Interviewer: The target is shikimate kinase from Bacteroidota, or possibly one domain of it, and the starting design is a 70-residue minibinder.

Target sequence: MRRIILVGFMGCGKSTLGKKLASALDLPFLDSDEQIEMGVLLSVGEIFGTYGESRFREIETEYIASLFGEGEFVLATGGGMPCFNKNMERLNELGTTFYLERSPKELAHRLKHAKEQRPLLEGLSEDDLVKFIEQRLGEREEFYKQANFVLSRDEQKADTILEFIRLLQ

Starting binder sequence: MEYTDEEIDKILKKLARKRAKKLGISYKTALDQIMENFYEFNERKGLSPEEGIEPYENELYNVFKDVPDD

Predicted complex (target, then binder):
Amino acid sequence: MRRIILVGFMGCGKSTLGKKLASALDLPFLDSDEQIEMGVLLSVGEIFGTYGESRFREIETEYIASLFGEGEFVLATGGGMPCFNKNMERLNELGTTFYLERSPKELAHRLKHAKEQRPLLEGLSEDDLVKFIEQRLGEREEFYKQANFVLSRDEQKADTILEFIRLLQ
Amino acid sequence: MEYTDEEIDKILKKLARKRAKKLGISYKTALDQIMENFYEFNERKGLSPEEGIEPYENELYNVFKDVPDD
Repeated sequence: MRRIILVGFMGCGKSTLGKKLASALDLPFLDSDEQIEMGVLLSVGEIFGTYGESRFREIETEYIASLFGEGEFVLATGGGMPCFNKNMERLNELGTTFYLERSPKELAHRLKHAKEQRPLLEGLSEDDLVKFIEQRLGEREEFYKQANFVLSRDEQKADTILEFIRLLQ
Repeated sequence: MEYTDEEIDKILKKLARKRAKKLGISYKTALDQIMENFYEFNERKGLSPEEGIEPYENELYNVFKDVPDD
């Protein structure tokens, strides 16, 4: 059963690559944050602001559990989802997981400049964002690296992932 | 309309203070959570920080409307 799961820090490009994969495989594309929002009829920000992080992480675990009853899909996970409540272990049981590894500097740049084709621009807040990402990624990387495949920047292509999936069939 | 990096940081810090008060958590923890949530919000919507800060603050209006400015 083809369940392709992308994990990684914010800014790594999970949704962009996931949509390309889903189209190439003729599978549904799922974004976990969007699916949670639709299921509870609240935005992620409303859940975080009203109930706190702990409740949001519980909702993430419940969402993963619900996917075991579903068919085939491509899933882009929220950046924190793998890192709480043994969820990375659950995701590895659910399907084939791919960690989209990127450096903190590249992640900060991508988050500051939403479109890949924008010129590289550095500023004081970008340096602060790099430091923030270094700290947060340092706390989370041990979970992401439990993915079935850890993809370097050059491997983060739909064709590469499709090749790995074919080899597992 | 055009938000500088400094103006964005000030808004995020204001939201973090409100979050810390509302949830009874430290300011440092609240700021980390707000920053991560803001950048994830922008990524989901294809927005730069400059484009996303006003929609993000608007999304949280009802959450924080009862928390006084500080």

What does the site look like?

Designer: The target offers a loop around Met10, acidic Asp33 and Glu37, and a helical stretch around Phe48. It also presents hydrophobic Leu111, Leu129 and Phe132, and basic Lys112, Arg136 and Arg140. The structures and binding effects discussed here are all computed predictions, not experimental findings.

Interviewer: What happens with the first swap, S48D?

Designer: The binder's Ser48 sits in a loop, grazing the target's Lys112 and Ala114. With aspartate, the modelled interface deteriorates. The candidate has no reliable placement, so contacts can't explain why, but a nearby lysine is evidently no guarantee that an acid will help.

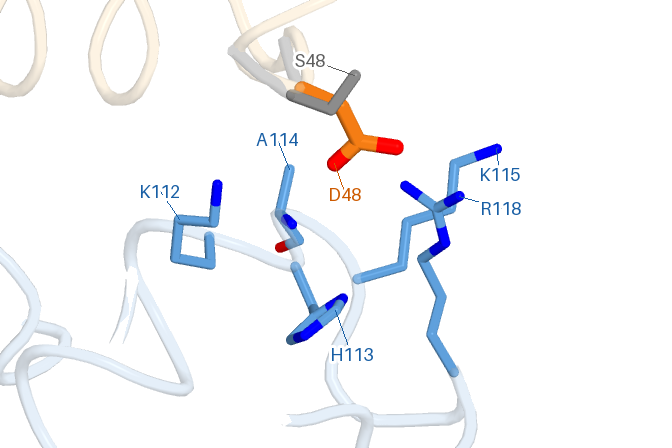
S48D is laid onto the earlier pose, with the old side chain gray, the new one orange and target residues, including Lys112 and Ala114, blue. In every panel, a dashed line is a polar contact in that particular model; the discussion ignores those that don't recur across predictions.

Interviewer: What about E50D together with E59Q?

Designer: Both are in binder helix 3. Glu50 brushes target Lys112, while Glu59 rests against and hydrogen-bonds to target Ser43, near the like-charged Glu37. The interface deteriorates in the model, leaving the pose uncertain. Neither swap can be blamed individually.

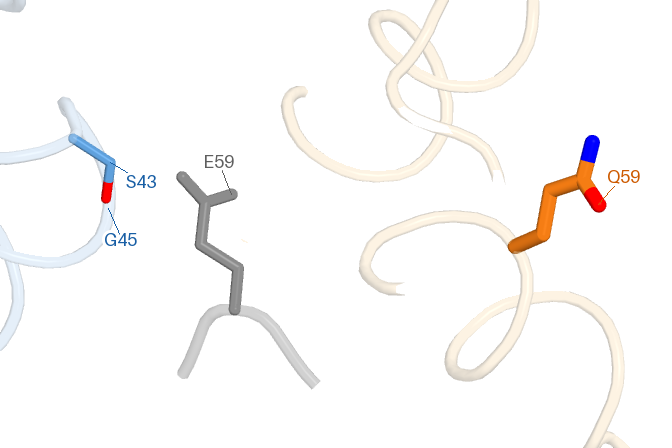
E59Q is laid onto the earlier pose beside target Ser43 and Gly45.

Interviewer: And E40Y?

Designer: Glu40, in binder helix 2, touches the target's Met10 and hydrogen-bonds to its Gly79 backbone, though it lies close to acidic Asp33. Tyrosine makes the modelled interface deteriorate, and no dependable pose emerges. Its bulk, or loss of that bond, may outweigh any relief from charge repulsion.

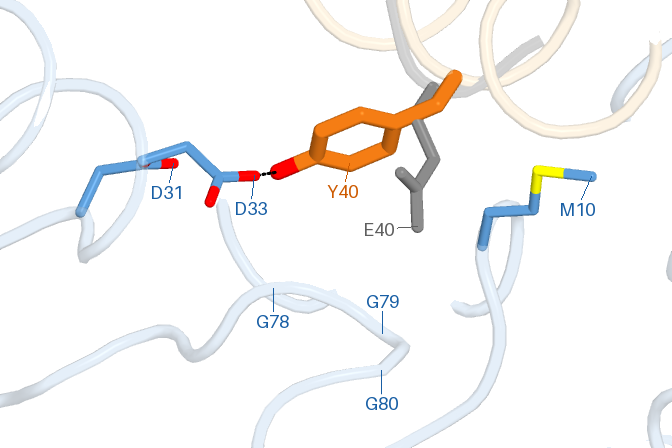
E40Y is shown with target residues including Met10, Asp33 and Gly79.

Interviewer: How does E59L fare?

Designer: This replaces the binder glutamate that bonds to target Ser43, and the modelled interface deteriorates. The new contacts are unclear, but leucine's side chain cannot hydrogen-bond, which plausibly matters beside a serine.

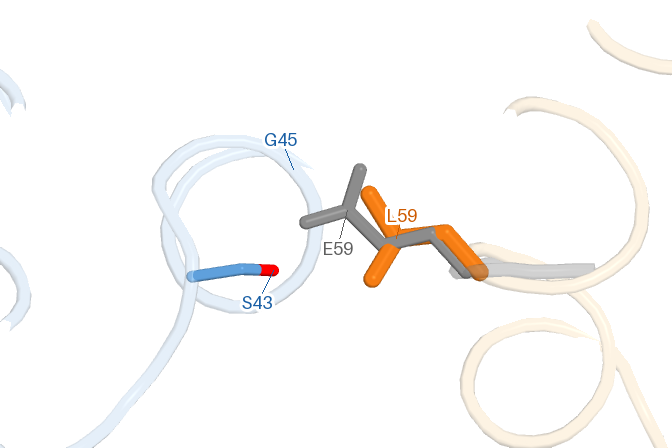
E59L is overlaid on the earlier pose near target Ser43 and Gly45.

Interviewer: What does R44H do?

Designer: Arg44, in binder helix 2, forms salt bridges with the target's Asp33 and Glu37. The predicted interface deteriorates, with no trustworthy placement. Histidine is shorter and mostly uncharged, so it probably cannot serve that acidic pair as arginine does.

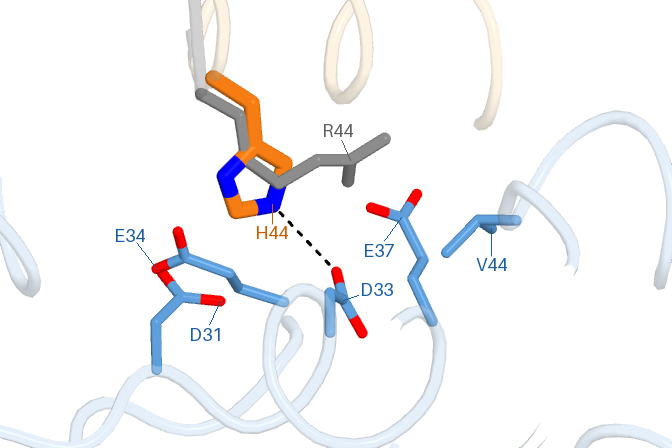
R44H appears with target residues including Asp33 and Glu37.

Interviewer: And E36F?

Designer: Glu36, on the same helix, lies against target Met10 and makes salt bridges to Arg136 and Arg140. The modelled interface deteriorates, so the starting design is still the current lead. The pose is unresolved, but a neutral ring would give up the charge pairing with those arginines.

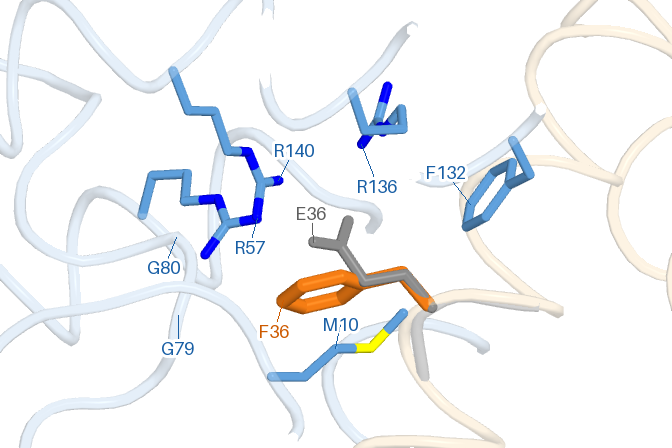
E36F is laid onto the earlier pose among target residues including Met10, Arg136 and Arg140.

Interviewer: What comes of F64Y?

Designer: Phe64, in binder helix 3, has no lasting contact with the target. With tyrosine the modelled interface improves, and this candidate becomes the current lead. Tyr64 only skims target Gly49. Elsewhere, binder Leu23 meets target Gly52 and binder Gln33 meets target Phe48, while binder Lys22 leaves target Gly49 and binder Glu59 is no longer close to target Glu37. The added hydroxyl may act indirectly, by adjusting how the helices sit.

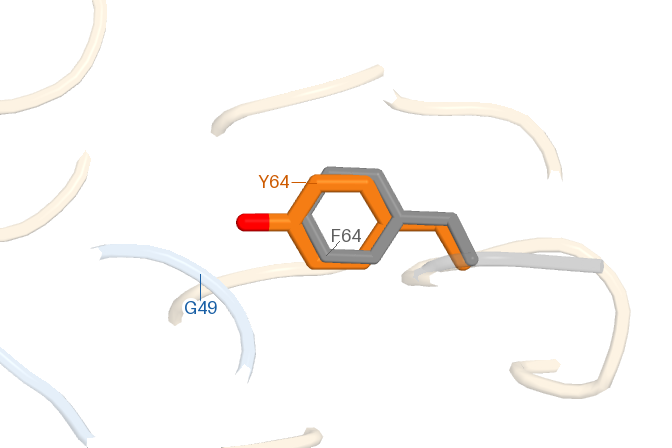
F64Y is shown beside target Gly49.

Interviewer: What does E36F do on this new background?

Designer: It again removes the binder glutamate that touches target Met10 and pairs with Arg136 and Arg140. The modelled interface deteriorates sharply, and the swap is dropped. No credible pose results, but losses on both backgrounds suggest that the negative charge matters.

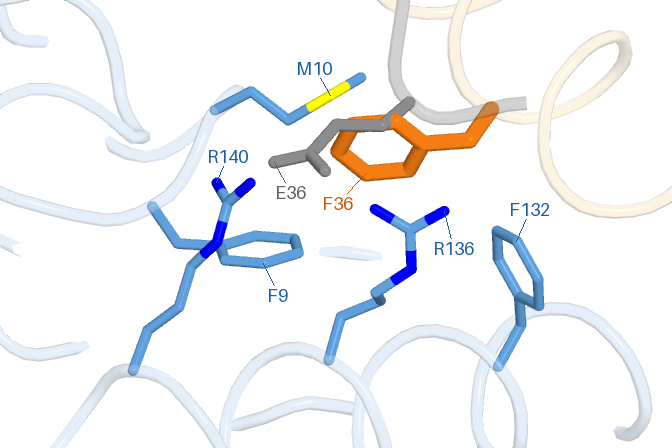
E36F appears with target residues including Met10, Phe132, Arg136 and Arg140.

Interviewer: How about N37Q with Y39F?

Designer: Both lie in binder helix 2. Asn37 leans on target Phe48, and Tyr39 nestles against target Met10, Leu111 and Leu129. The modelled interface improves, and both swaps enter the current lead. The new side chains keep the same partners, and binder Glu59 gains a hydrogen bond to the backbone of target Gly45. Glutamine adds reach and phenylalanine sheds a hydroxyl, but this candidate alone can't separate their effects.

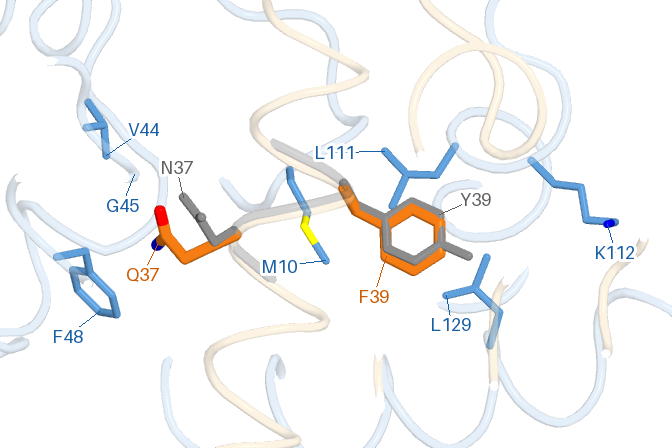
N37Q and Y39F are shown with target residues including Met10, Phe48, Leu111 and Leu129.

Interviewer: And F39Y, which puts the tyrosine back?

Designer: Binder Phe39 contacts target Met10, Leu111 and Leu129. Restoring the hydroxyl improves the modelled interface, so the current lead now carries F64Y and N37Q. The ring keeps its partners and binder Glu59 loses its bond to target Gly45, so the contacts don't explain the gain.

The comparison does isolate N37Q, now the only difference from the earlier F64Y design. Glutamine is the helpful half of the pair, perhaps because its length fits better against target Phe48. A successful pair of swaps can conceal an unfavorable one.

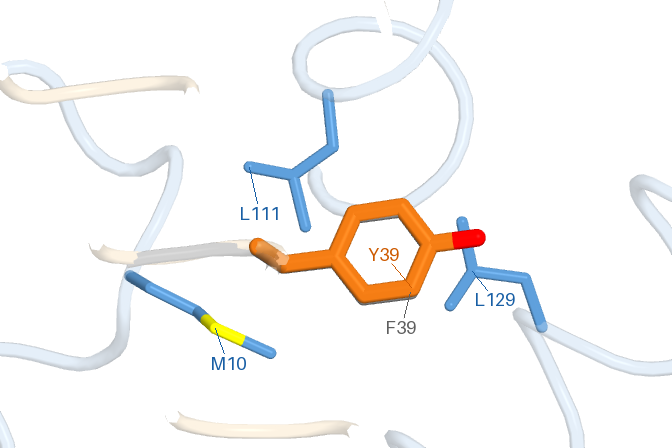
F39Y is shown against target Met10, Leu111 and Leu129.

Interviewer: What happens with D5L?

Designer: Asp5, in binder helix 1, makes a salt bridge with target Lys112. Here the modelled interface deteriorates, and aspartate stays. Leucine makes only glancing contact with the lysine, probably too little to replace the attraction between opposite charges.

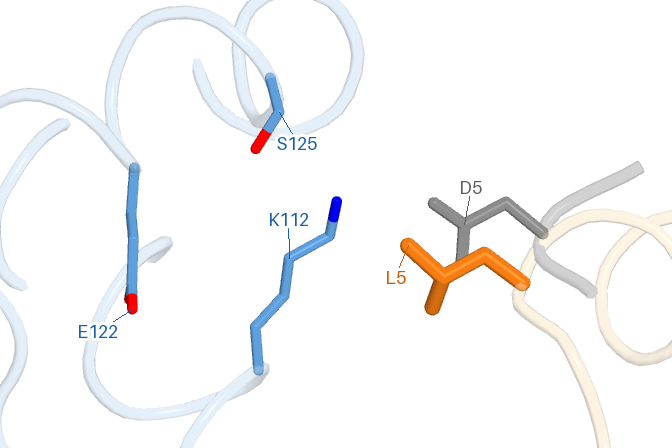
D5L appears with target Lys112, Glu122 and Ser125.

Interviewer: And M35I?

Designer: Met35, in binder helix 2, rests on target Phe132. The interface improves in the prediction, and isoleucine joins the current lead. It still touches Phe132, but other contacts shift. Binder Arg19 moves its hydrogen bond from the target backbone at Phe48 to that at Gly45, and binder Leu23 moves from target Gly52 to Gly49. Binder Gln33 picks up contact with target Phe48 and loses a hydrogen bond to Glu53. A shorter, less flexible hydrophobic side chain may seat the binder a little differently.

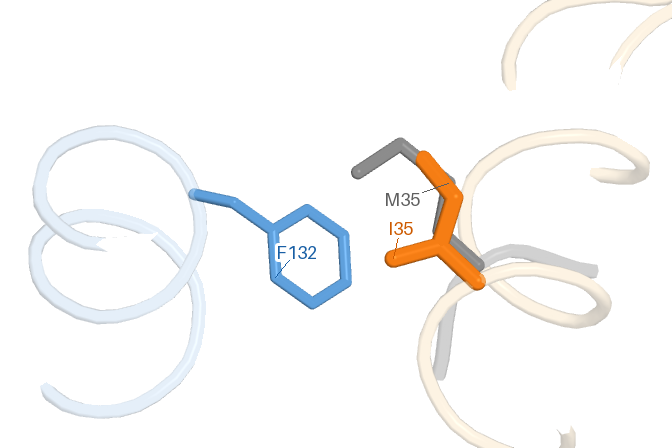
M35I is shown beside target Phe132.

Interviewer: What about E50S?

Designer: In the current lead, Glu50 of helix 3 makes no persistent target contact. The modelled interface is essentially unchanged, and the swap isn't kept. Serine doesn't engage the target either, which likely explains the indifference.

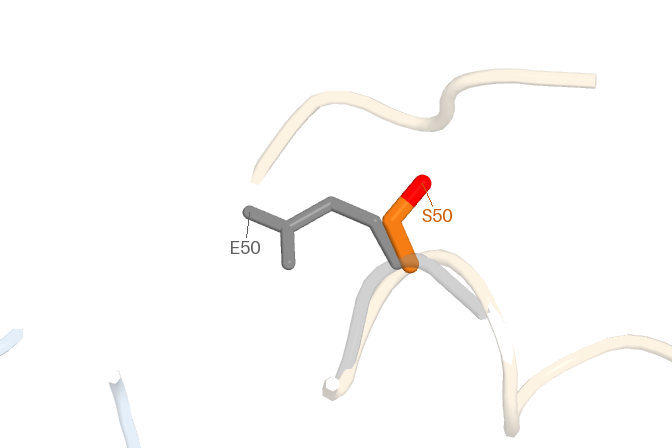
E50S is shown with no target residue near enough to draw.

Interviewer: And the charge reversal E6K?

Designer: Glu6, in binder helix 1, has no regular partner on the target. With lysine the modelled interface holds about level, so the current lead stands. Lysine finds no partner either, suggesting that charge matters little here.

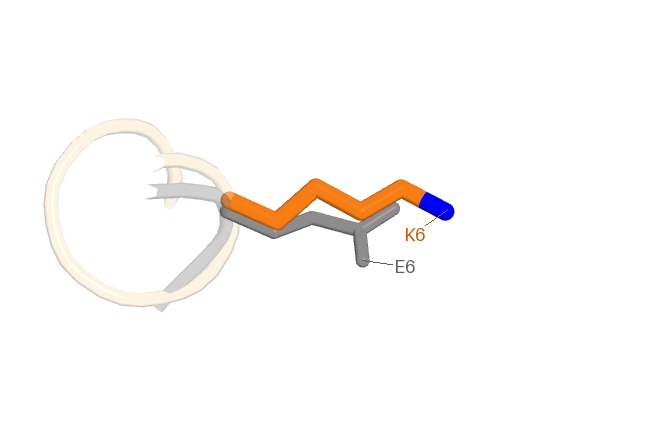
E6K is shown without any target residue in drawing range.

Interviewer: How does Y39W turn out?

Designer: Binder Tyr39 occupies the patch formed by target Met10, Leu111 and Leu129. The modelled interface deteriorates severely, and tyrosine is retained. The candidate can't be placed with confidence, but tryptophan's double ring may be too large for a space that accepts tyrosine or phenylalanine.

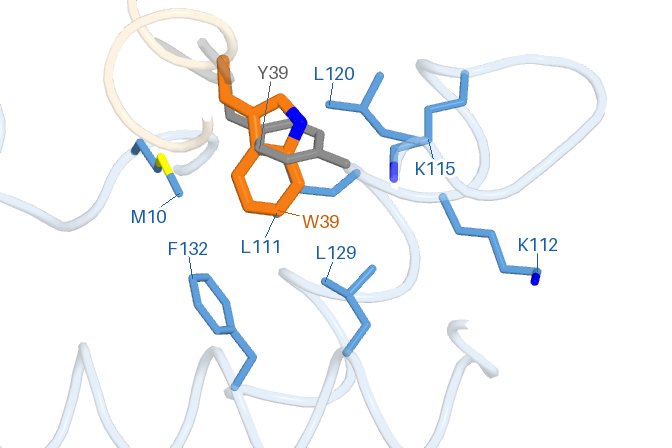
Y39W appears among target residues including Met10, Leu111, Leu129 and Phe132.

Interviewer: What does L47S do?

Designer: Leu47 sits in a binder loop, in faint contact with target Ala114. Serine makes the modelled interface deteriorate greatly, leaving no convincing pose, and the swap is discarded. So slight a contact doesn't explain the loss. Leucine may instead support the binder's own shape between helices 2 and 3.

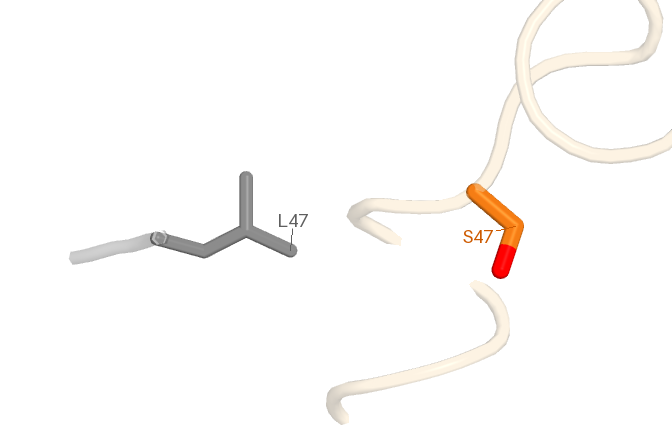
L47S is laid onto the earlier pose, with no target residue close enough to draw.

Interviewer: Which design comes out best overall?

Designer: The one carrying M35I, N37Q and F64Y. Its interface is confidently predicted, and in the model it improves greatly on the start.

Final binder sequence: MEYTDEEIDKILKKLARKRAKKLGISYKTALDQIIEQFYEFNERKGLSPEEGIEPYENELYNVYKDVPDD

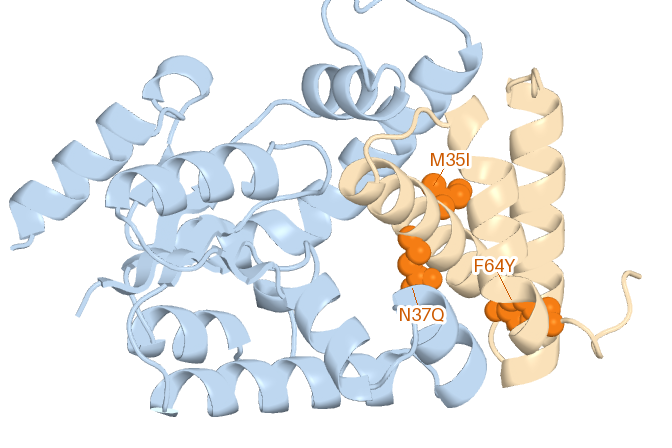
The whole final complex shows the target in pale blue and the binder in pale orange, with side chains that differ from the start as orange spheres.

Interviewer: So what does this target want from a binder?

Designer: The predictions favor an interface centered on binder helix 2, with well-matched charges. That means an acid at binder position 36 for target Arg136 and Arg140, and arginine at 44 for target Asp33 and Glu37. From helix 1, aspartate at 5 pairs with target Lys112.

They also favor carefully sized side chains: isoleucine at binder position 35 against target Phe132, glutamine at 37 against target Val44 and Phe48, and tyrosine at 39 against target Met10, Leu111 and Leu129. Tyrosine is preferred at 64, perhaps indirectly, and glutamate at 59 supplies a hydrogen bond to target Ser43.

On the binder, the predictions argue against trading salt bridges or hydrogen bonds for hydrophobic bulk, enlarging the ring at 39, or putting tyrosine at 40, even though Glu40 sits near a like charge. Positions 6 and 50 tolerate lysine and serine respectively, without benefit. Sparse target contact doesn't always make a position free to change, however, and the predictions favor keeping the binder's loop residues Leu47 and Ser48.